# Fitting a minibinder to a DUF7674 domain, substitution by substitution

The surface this binder covers is mostly helical: a patch of leucine, valine and tyrosine side chains bordered by acidic ones. It belongs to a DUF7674 domain-containing protein from Pirellulaceae.

Target sequence: MTFRTAFLDWARDAFPELEVEFLGASAENRLYSAFLAFRNHTQVAIDNQDSRRVEELFGMADRVLVCSYPEMRSLFHVVYVEDLKFHDERTKRSWALKLLSPSLRLERERSLPGLPCDET

Starting minibinder, 72 residues: RVLLDGLEIVGVDKDGNEAILRPRIVEDDGVYTLTIAAEGEALRDATSTYKMTRKAVALFMLAVALYRRAKQ

Modelled complex:
């Protein structure tokens, strides 16, 4: 079993909306939908100040960064990492910055996303 | 800069004719462009060009990676 397949299995259990979204979808579209659901649920947990849930979700996000092959990691970057919001005018989200793993923190700080190329 | 070049995808058109597709993705000043050169027995050589979002490029490159793994 590949990490991609393991992640999709985990996501289907974790994010019930994916049951319908996966029907008839290609492997790459399933992964896109899973990363989008992952980001949306993470953002809700951040907005609700649910620190235990955010720690759990960031743990899986760290696994995705470490275990994904380049093209999968690049999709994760543009769908999940770039779109997470940690700033608001009232700092209700900034507490979550302290929970970022070193890998997630580094990925968030890149000035250009890691879009794949032919193995520069 | 060139993000994707040198790949050939063998396809079949709606009439069952074989075609070769050669996608190429270039980034220039934050603009991503996909060019697909098509060649086939029943098709004239043709080139199509599309502007793409960053998410579309990432998704396309993932699809290419999966195609390569399934082919070999």
């Amino acid at each position: 079993m590949t990490f991609r397949t393991a992640f999709l299995d985990w996501a289907r259990d974790a994010f019930p909306e994916l049951e319908v979204e996966f029907l008839g979808a290609s492997a790459e579209n399933r992964l896109y939908s899973a990363f989008l659901a992952f980001r949306n649920h993470t953002q809700v947990a951040i907005d609700n100040q649910d620190s235990r849930r955010v720690e759990e979700l960031f743990g899986m996000a760290d696994r995705v960064l470490v275990c994904s092959y380049p093209e999968m990691r690049s999709l994760f970057h543009v769908v999940y990492v770039e779109d997470l919001k940690f700033h608001d005018e009232r700092t209700k989200r900034s507490w979550a910055l302290k929970l970022l793993s070193p890998s997630l923190r580094l990925e968030r700080e890149r000035s250009l996303p890691g879009l794949p190329c032919d193995e520069t | 800069r060139v993000l994707l070049d040198g790949l050939e995808i063998v396809g079949v058109d709606k009439d069952g004719n074989e075609a070769i597709l050669r996608p190429r993705i270039v980034e220039d000043d934050g603009v991503y462009t996909l060019t697909i050169a098509a060649e086939g027995e029943a098709l004239r050589d043709a080139t199509s060009t599309y502007k793409m979002t960053r998410k579309a490029v990432a998704l396309f490159m993932l699809a290419v990676a999966l195609y390569r793994r399934a082919k070999q």

All structures and outcomes here are computed, and none is confirmed by experiment.

At the start, the binder's helix supplies most contacts. Its Arg54 and Lys55 form salt bridges with target Glu82 and Asp83, while its Ala58 and Leu59 rest on target Leu75. Each round makes substitutions in the template, the best binder so far, and only improvements carry forward.

## Round 1: Arg44 to Glu, Ala63 to Val

Let's talk about Arg44 to Glu with Ala63 to Val. The pair is predicted to hurt binding badly. In the template, loop residue Arg44 has no lasting target contact, and helix residue Ala63 touches target Glu28. The variant cannot be placed reliably, so contacts offer no explanation.

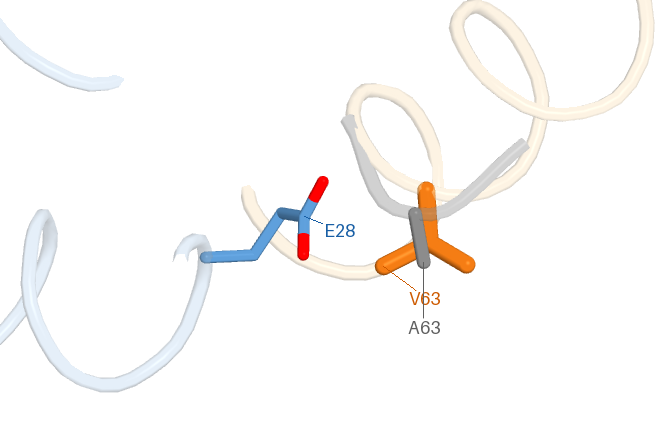
Ala63 to Val beside target Glu28, with the old side chain gray, the new one orange and the target blue. The close-ups each come from a single predicted structure, whose polar contacts are dashed; the text counts only contacts that most of the models share.

## Round 2: Ala63 to Tyr

Ala63 to Tyr earns the annotation affinity-reducing, as modelled. The tyrosine keeps the contact with target Glu28 and adds hydrogen bonds to target Ser26 and Asn29. Fitting such a bulky ring may cost more than those bonds return.

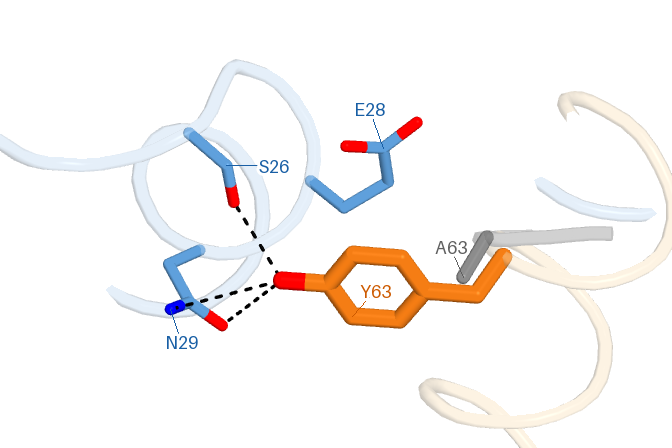
Ala63 to Tyr with target Ser26, Glu28 and Asn29.

## Round 3: Leu4 to Lys, Lys55 to Met

For Leu4 to Lys with Lys55 to Met, the predicted direction of binding is steeply downward. Leu4, on the first strand, only grazes target Asp118, whereas Lys55 lies across target Val78 and Val79 and pairs with Asp83. Methionine cannot form that salt bridge, a plausible cause, though no dependable pose emerges.

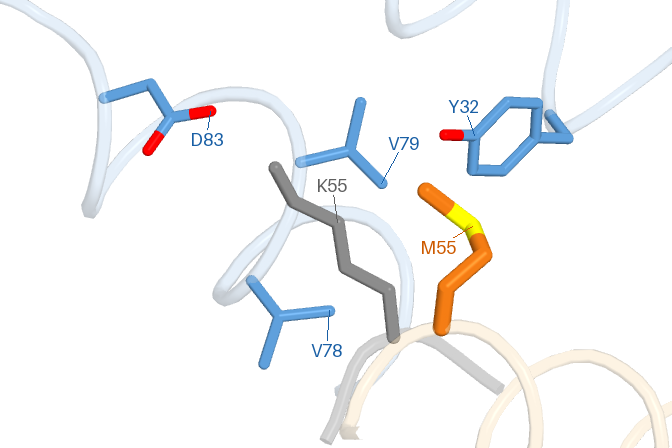
Lys55 to Met, laid onto the template's pose, with target Val78, Val79 and Asp83.

## Round 4: Leu59 to Lys

With Leu59 to Lys, predicted binding comes out weaker than the template's. Leucine touches target Glu28 and Leu75. Lysine leaves Leu75 and hydrogen-bonds to target Asn29 as the binder shifts, suggesting that a charge suits this helix position poorly.

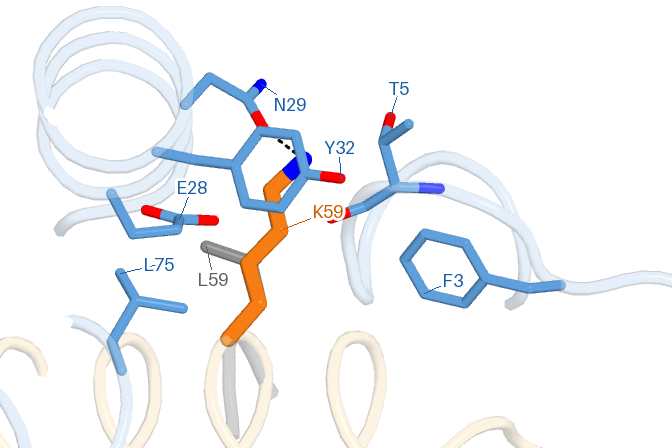
Leu59 to Lys, the old binder laid onto the new pose, with target Glu28, Asn29, Tyr32 and Leu75.

## Round 5: Thr53 to Val, Leu59 to Phe, Ala63 to Val

Computed for Thr53 to Val, Leu59 to Phe and Ala63 to Val: tighter binding. All three enter the template. Phe59 keeps leucine's partners and adds target Asn29 and Tyr32, while Val63 still touches target Glu28 and position 53 stays out of steady contact. Binder Leu7 and Ile9 also settle onto target Tyr32, and several contacts with the target's tail disappear.

The broader ring may drive the gain, but it is not tested alone. Since Val63 is tolerated here, suspicion for round 1 leans toward Glu44.

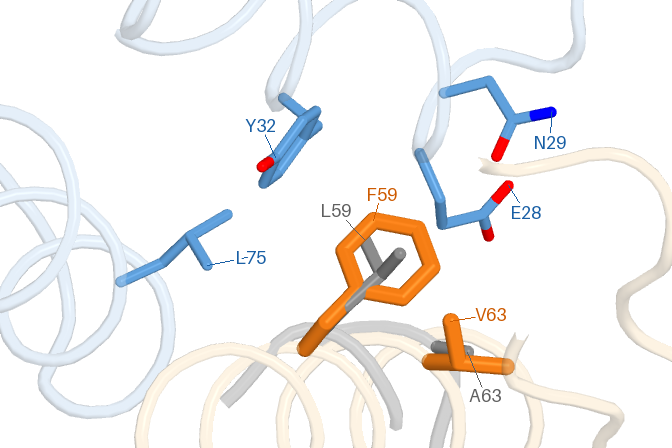
Leu59 to Phe and Ala63 to Val with target Glu28, Asn29, Tyr32 and Leu75.

## Round 6: Lys55 to Met, Val63 to Gly

What Lys55 to Met and Val63 to Gly do, basically, is reduce predicted binding sharply, leaving no trustworthy pose. Methionine removes the charge facing target Asp83, and glycine removes the side chain against target Glu28 and may loosen the helix. Either could matter.

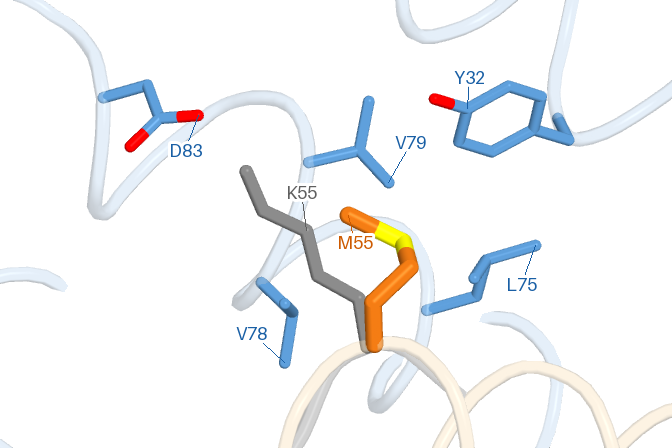
Lys55 to Met with target Val78, Val79 and Asp83.

## Round 7: Tyr50 to Gln, Arg54 to Val, Arg69 to Met

Consider Tyr50 to Gln, Arg54 to Val and Arg69 to Met. Together they severely hurt modelled binding. Tyr50 has no steady partner, but the template's Arg54 and Arg69 pair with target Glu82 and Glu71. Losing salt bridges toward both ends of the helix may explain why the variant's placement is uncertain.

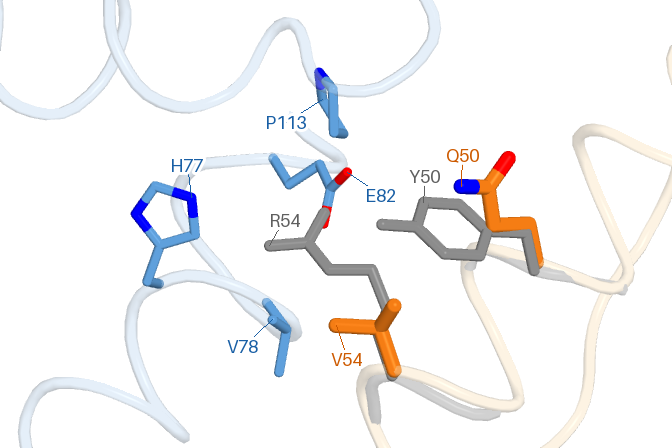
Arg54 to Val and Tyr50 to Gln, laid onto the template's pose, with target His77, Val78 and Glu82.

## Round 8: Gly6 to Glu

The computed annotation for Gly6 to Glu is affinity-enhancing, and it joins the template. This strand position goes from no steady contact to brushing target Asn29, while binder Leu62 picks up target Glu28. Those changes are modest, so replacing flexible glycine may mainly steady the strand.

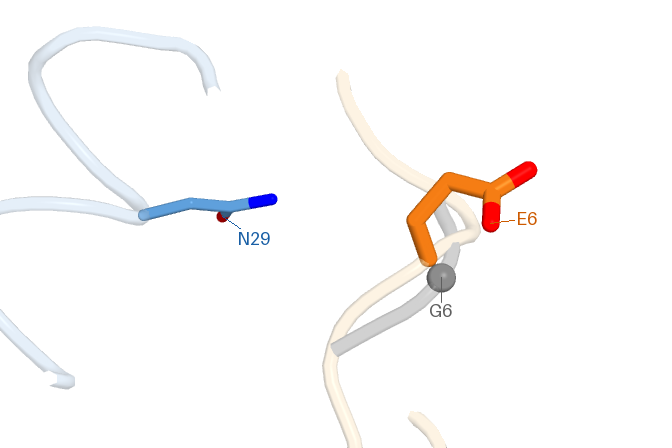
Gly6 to Glu with target Asn29.

## Round 9: Met61 to Asn, Leu66 to Asn

For Met61 to Asn with Leu66 to Asn, predicted binding moves upward, and both are kept. Position 61 skims target Glu71 before and after. Leu66 leans on target Arg4, Glu28 and Tyr69, whereas Asn66 hydrogen-bonds to Glu28 and Tyr69. A neutral amide plausibly suits this polar edge better.

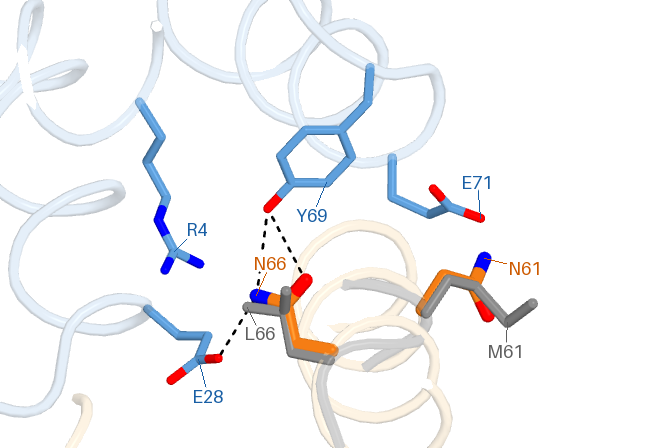
Leu66 to Asn and Met61 to Asn with target Arg4, Glu28, Tyr69 and Glu71.

## Round 10: Ile9 to Gln, Asn66 to Asp

With Ile9 to Gln and Asn66 to Asp, modelled binding comes out far weaker than the template's. Gln9 stays on target Tyr32 and adds a hydrogen bond. Asp66 gains a salt bridge to target Arg4 but puts negative charge beside target Glu28. That repulsion, or a more polar position 9, could outweigh the new bonds.

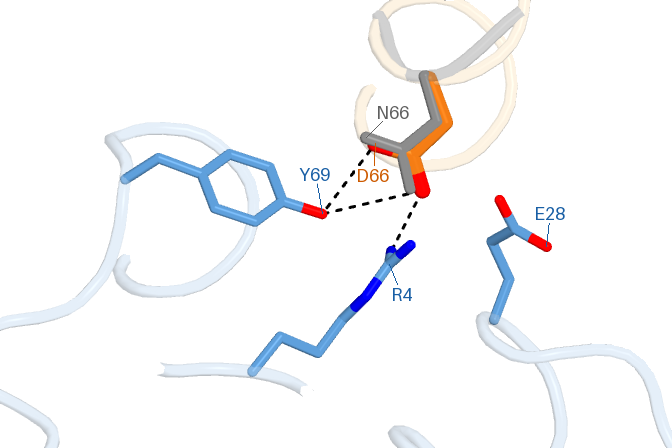
Asn66 to Asp with target Arg4, Glu28 and Tyr69.

## Round 11: Leu4 to Phe, Leu62 to Ile

Computed for Leu4 to Phe with Leu62 to Ile: weaker binding. Phe4 meets target Asn29 more fully than leucine does, while binder Phe59 loses that contact. Ile62 trades target Leu31 and Tyr69 for Met72 and Leu75, hinting that side-chain shape matters here, although the substitutions cannot be separated.

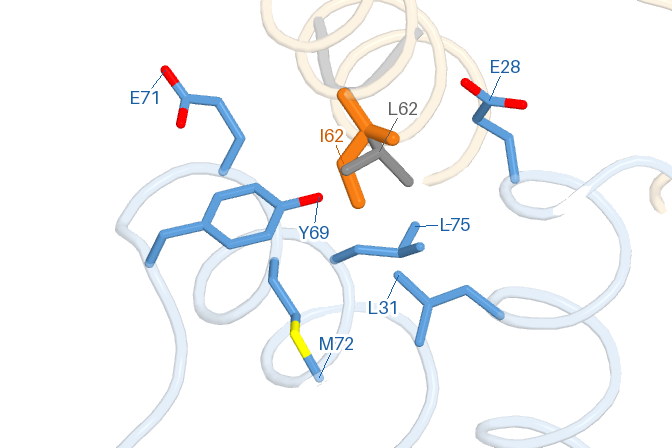
Leu62 to Ile with target Leu31, Tyr69, Met72 and Leu75.

## Round 12: Glu6 to Thr, Ile9 to Met

What Glu6 to Thr and Ile9 to Met do is boost predicted binding, so both carry forward. Thr6 turns a glancing contact with target Asn29 into a backbone hydrogen bond, and Met9 takes over the packing against target Tyr32. Binder Asp5 gains a hydrogen bond to target Ser26, though it nears the like-charged Glu28, and binder Phe59 leaves target Tyr32. A better-seated strand may explain the net gain.

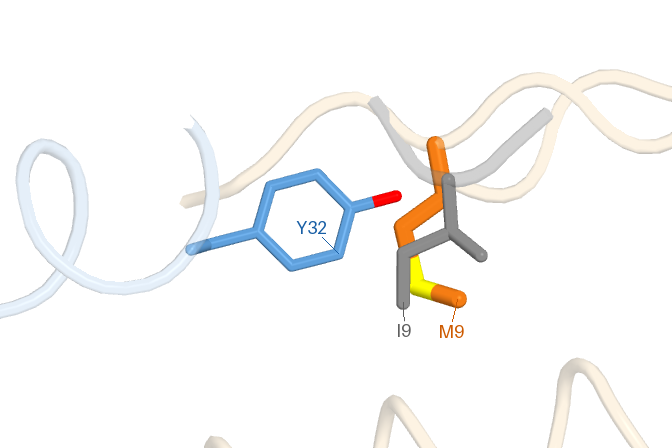
Ile9 to Met with target Tyr32.

## Round 13: Lys55 to Tyr, Phe59 to His

Let's look at Lys55 to Tyr with Phe59 to His. They are expected to hurt binding greatly. No convincing pose emerges, but tyrosine lacks the charge for target Asp83, and histidine offers target Glu28 and Asn29 a smaller, more polar ring.

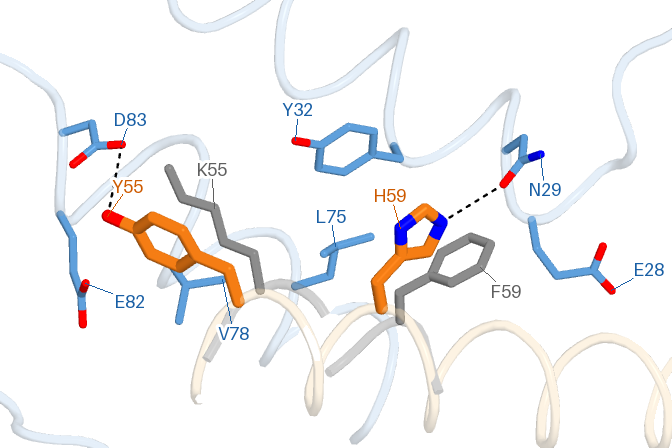
Lys55 to Tyr and Phe59 to His with target Glu28, Asn29, Val78 and Asp83.

## Round 14: Thr6 to Glu, Val12 to Arg, Asn17 to Lys

Thr6 to Glu, Val12 to Arg and Asn17 to Lys together rate as affinity-reducing in the prediction. Strand positions 12 and 17 have no steady partners either way. Glu6 gives up the backbone hydrogen bond to target Asn29, and binder Asp5 loses its bonds to target Ser26 and Asn29, consistent with threonine helping in round 12.

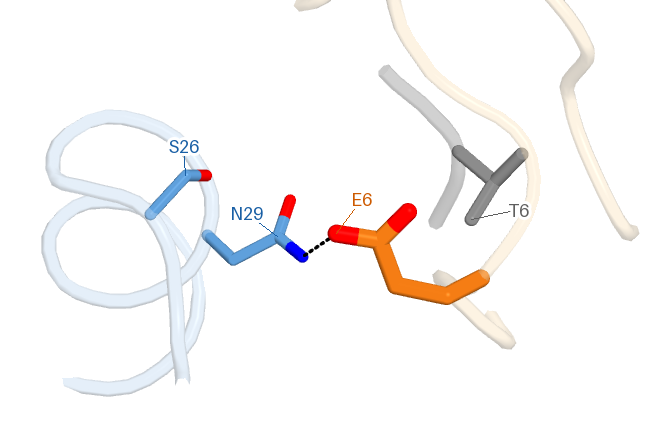
Thr6 to Glu, the old binder laid onto the new pose, with target Ser26 and Asn29.

## Round 15: Glu8 to Met, Lys55 to Arg

For Glu8 to Met with Lys55 to Arg, the computed direction of binding is downward. Strand position 8 loses a faint contact with target Tyr32. Arg55 retains the bridge to target Asp83 and adds hydrogen bonds to the backbone of target Val78 and Val79. However, binder Asp5 loses its hydrogen bonds, which may offset those additions.

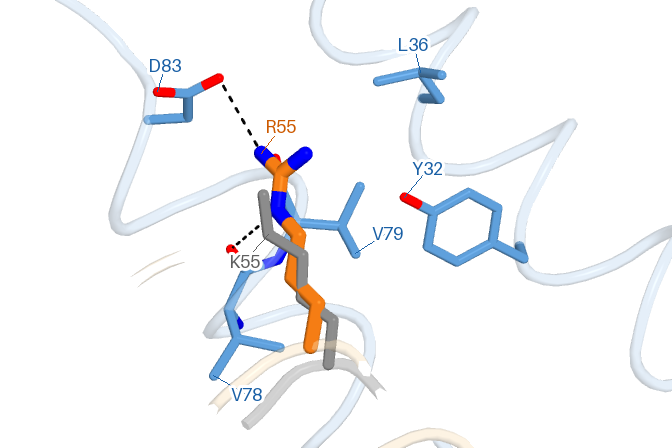
Lys55 to Arg with target Val78, Val79 and Asp83.

## Round 16: Ala58 to Leu

With Ala58 to Leu, predicted binding comes out much weaker than the template's. Alanine sits against target Leu75, but leucine meets target Ser74 and Val78 instead, and binder Asp5 loses its hydrogen bonds. This lone substitution suggests that the helix needs a small residue here to sit properly.

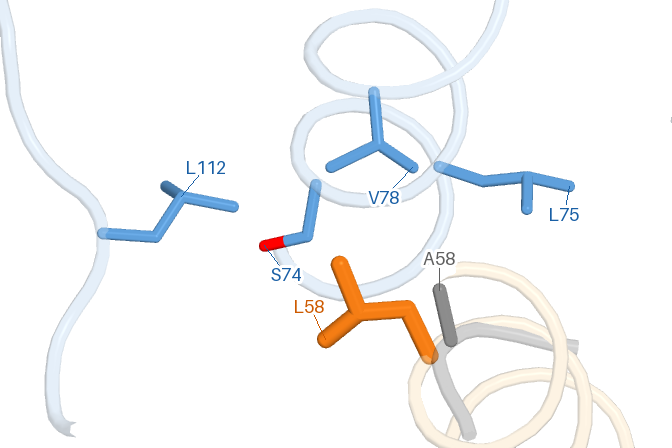
Ala58 to Leu with target Ser74, Leu75 and Val78.

## Round 17: Leu7 to Tyr

Computed for Leu7 to Tyr: far weaker binding. Leucine rests on target Tyr32, whereas the new tyrosine finds no steady partner. The binder shifts, bringing its Leu43 onto target Asn29 and Tyr32. The larger, more polar side chain probably does not fit leucine's place.

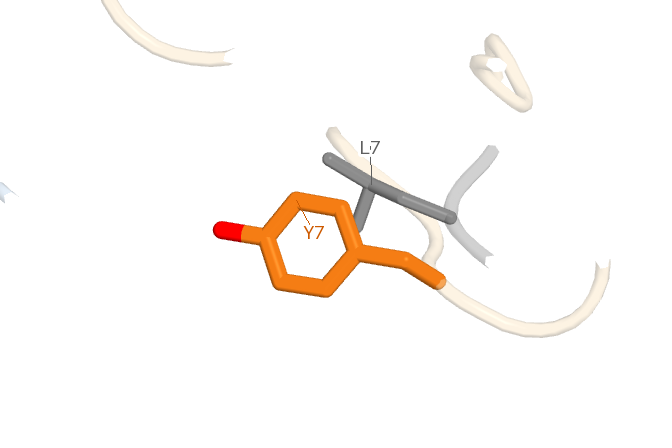
Leu7 to Tyr, the old binder laid onto the new pose, with no target residue near enough to draw.

## Round 18: Asp5 to Tyr, Arg54 to Gln

What Asp5 to Tyr and Arg54 to Gln do is cut predicted binding steeply. Tyr5 removes a like charge beside target Glu28 and hydrogen-bonds to it, but binder Thr6 loses its backbone bond to target Asn29. Gln54 leaves target Val78 and Glu82 for Leu115. The lost salt bridge is a likely contributor, echoing round 7.

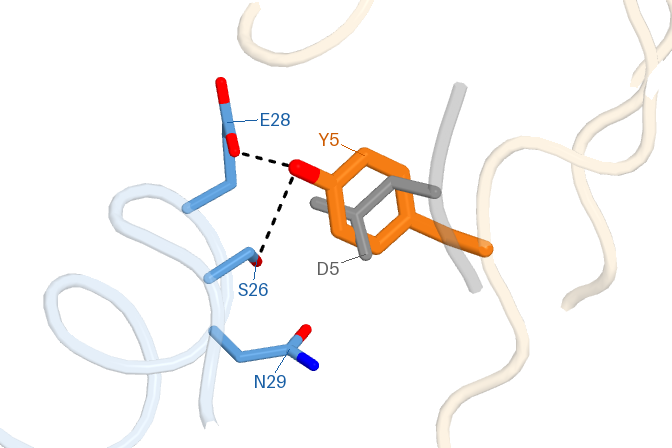
Asp5 to Tyr with target Ser26, Glu28 and Asn29.

## What this target wants from a binder

The best design is the template from round 12, predicted to bind far better than the start. It carries Gly6 to Thr, Ile9 to Met, Thr53 to Val, Leu59 to Phe, Met61 to Asn, Ala63 to Val and Leu66 to Asn.

Final sequence: RVLLDTLEMVGVDKDGNEAILRPRIVEDDGVYTLTIAAEGEALRDATSTYKMVRKAVAFFNLVVANYRRAKQ

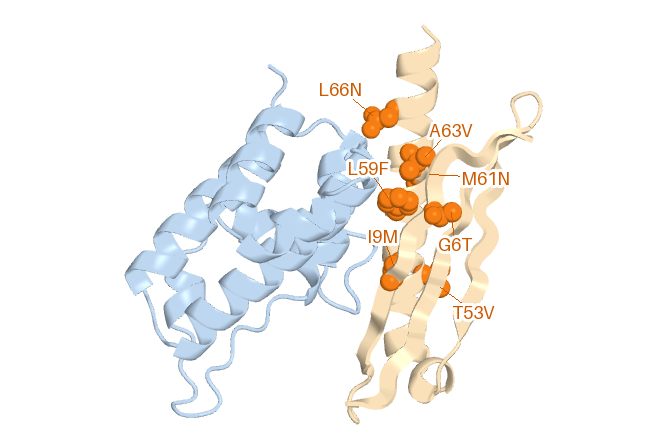
The whole final complex, with the target pale blue, the binder pale orange and side chains that differ from the start as orange spheres.

The predictions favor a helix whose positive Arg54, Lys55 and Arg69 meet target Glu82, Asp83 and Glu71. Between them, they favor a small Ala58 against target Leu75, hydrophobic Phe59, Leu62 and Val63 around target Glu28, and a neutral Asn66 hydrogen-bonding to target Glu28 and Tyr69. On the binder's first strand, they favor Asp5 and Thr6 bonding to the target's Ser26 and Asn29 region, with nonpolar Leu7 and Met9 covering target Tyr32.

The clearest things to avoid, each modelled alone, are leucine at binder position 58, tyrosine at 7 or 63, and lysine at 59. The predictions also disfavor removing the helix's positive charges or placing an acid at 66, though that evidence comes only from combined substitutions.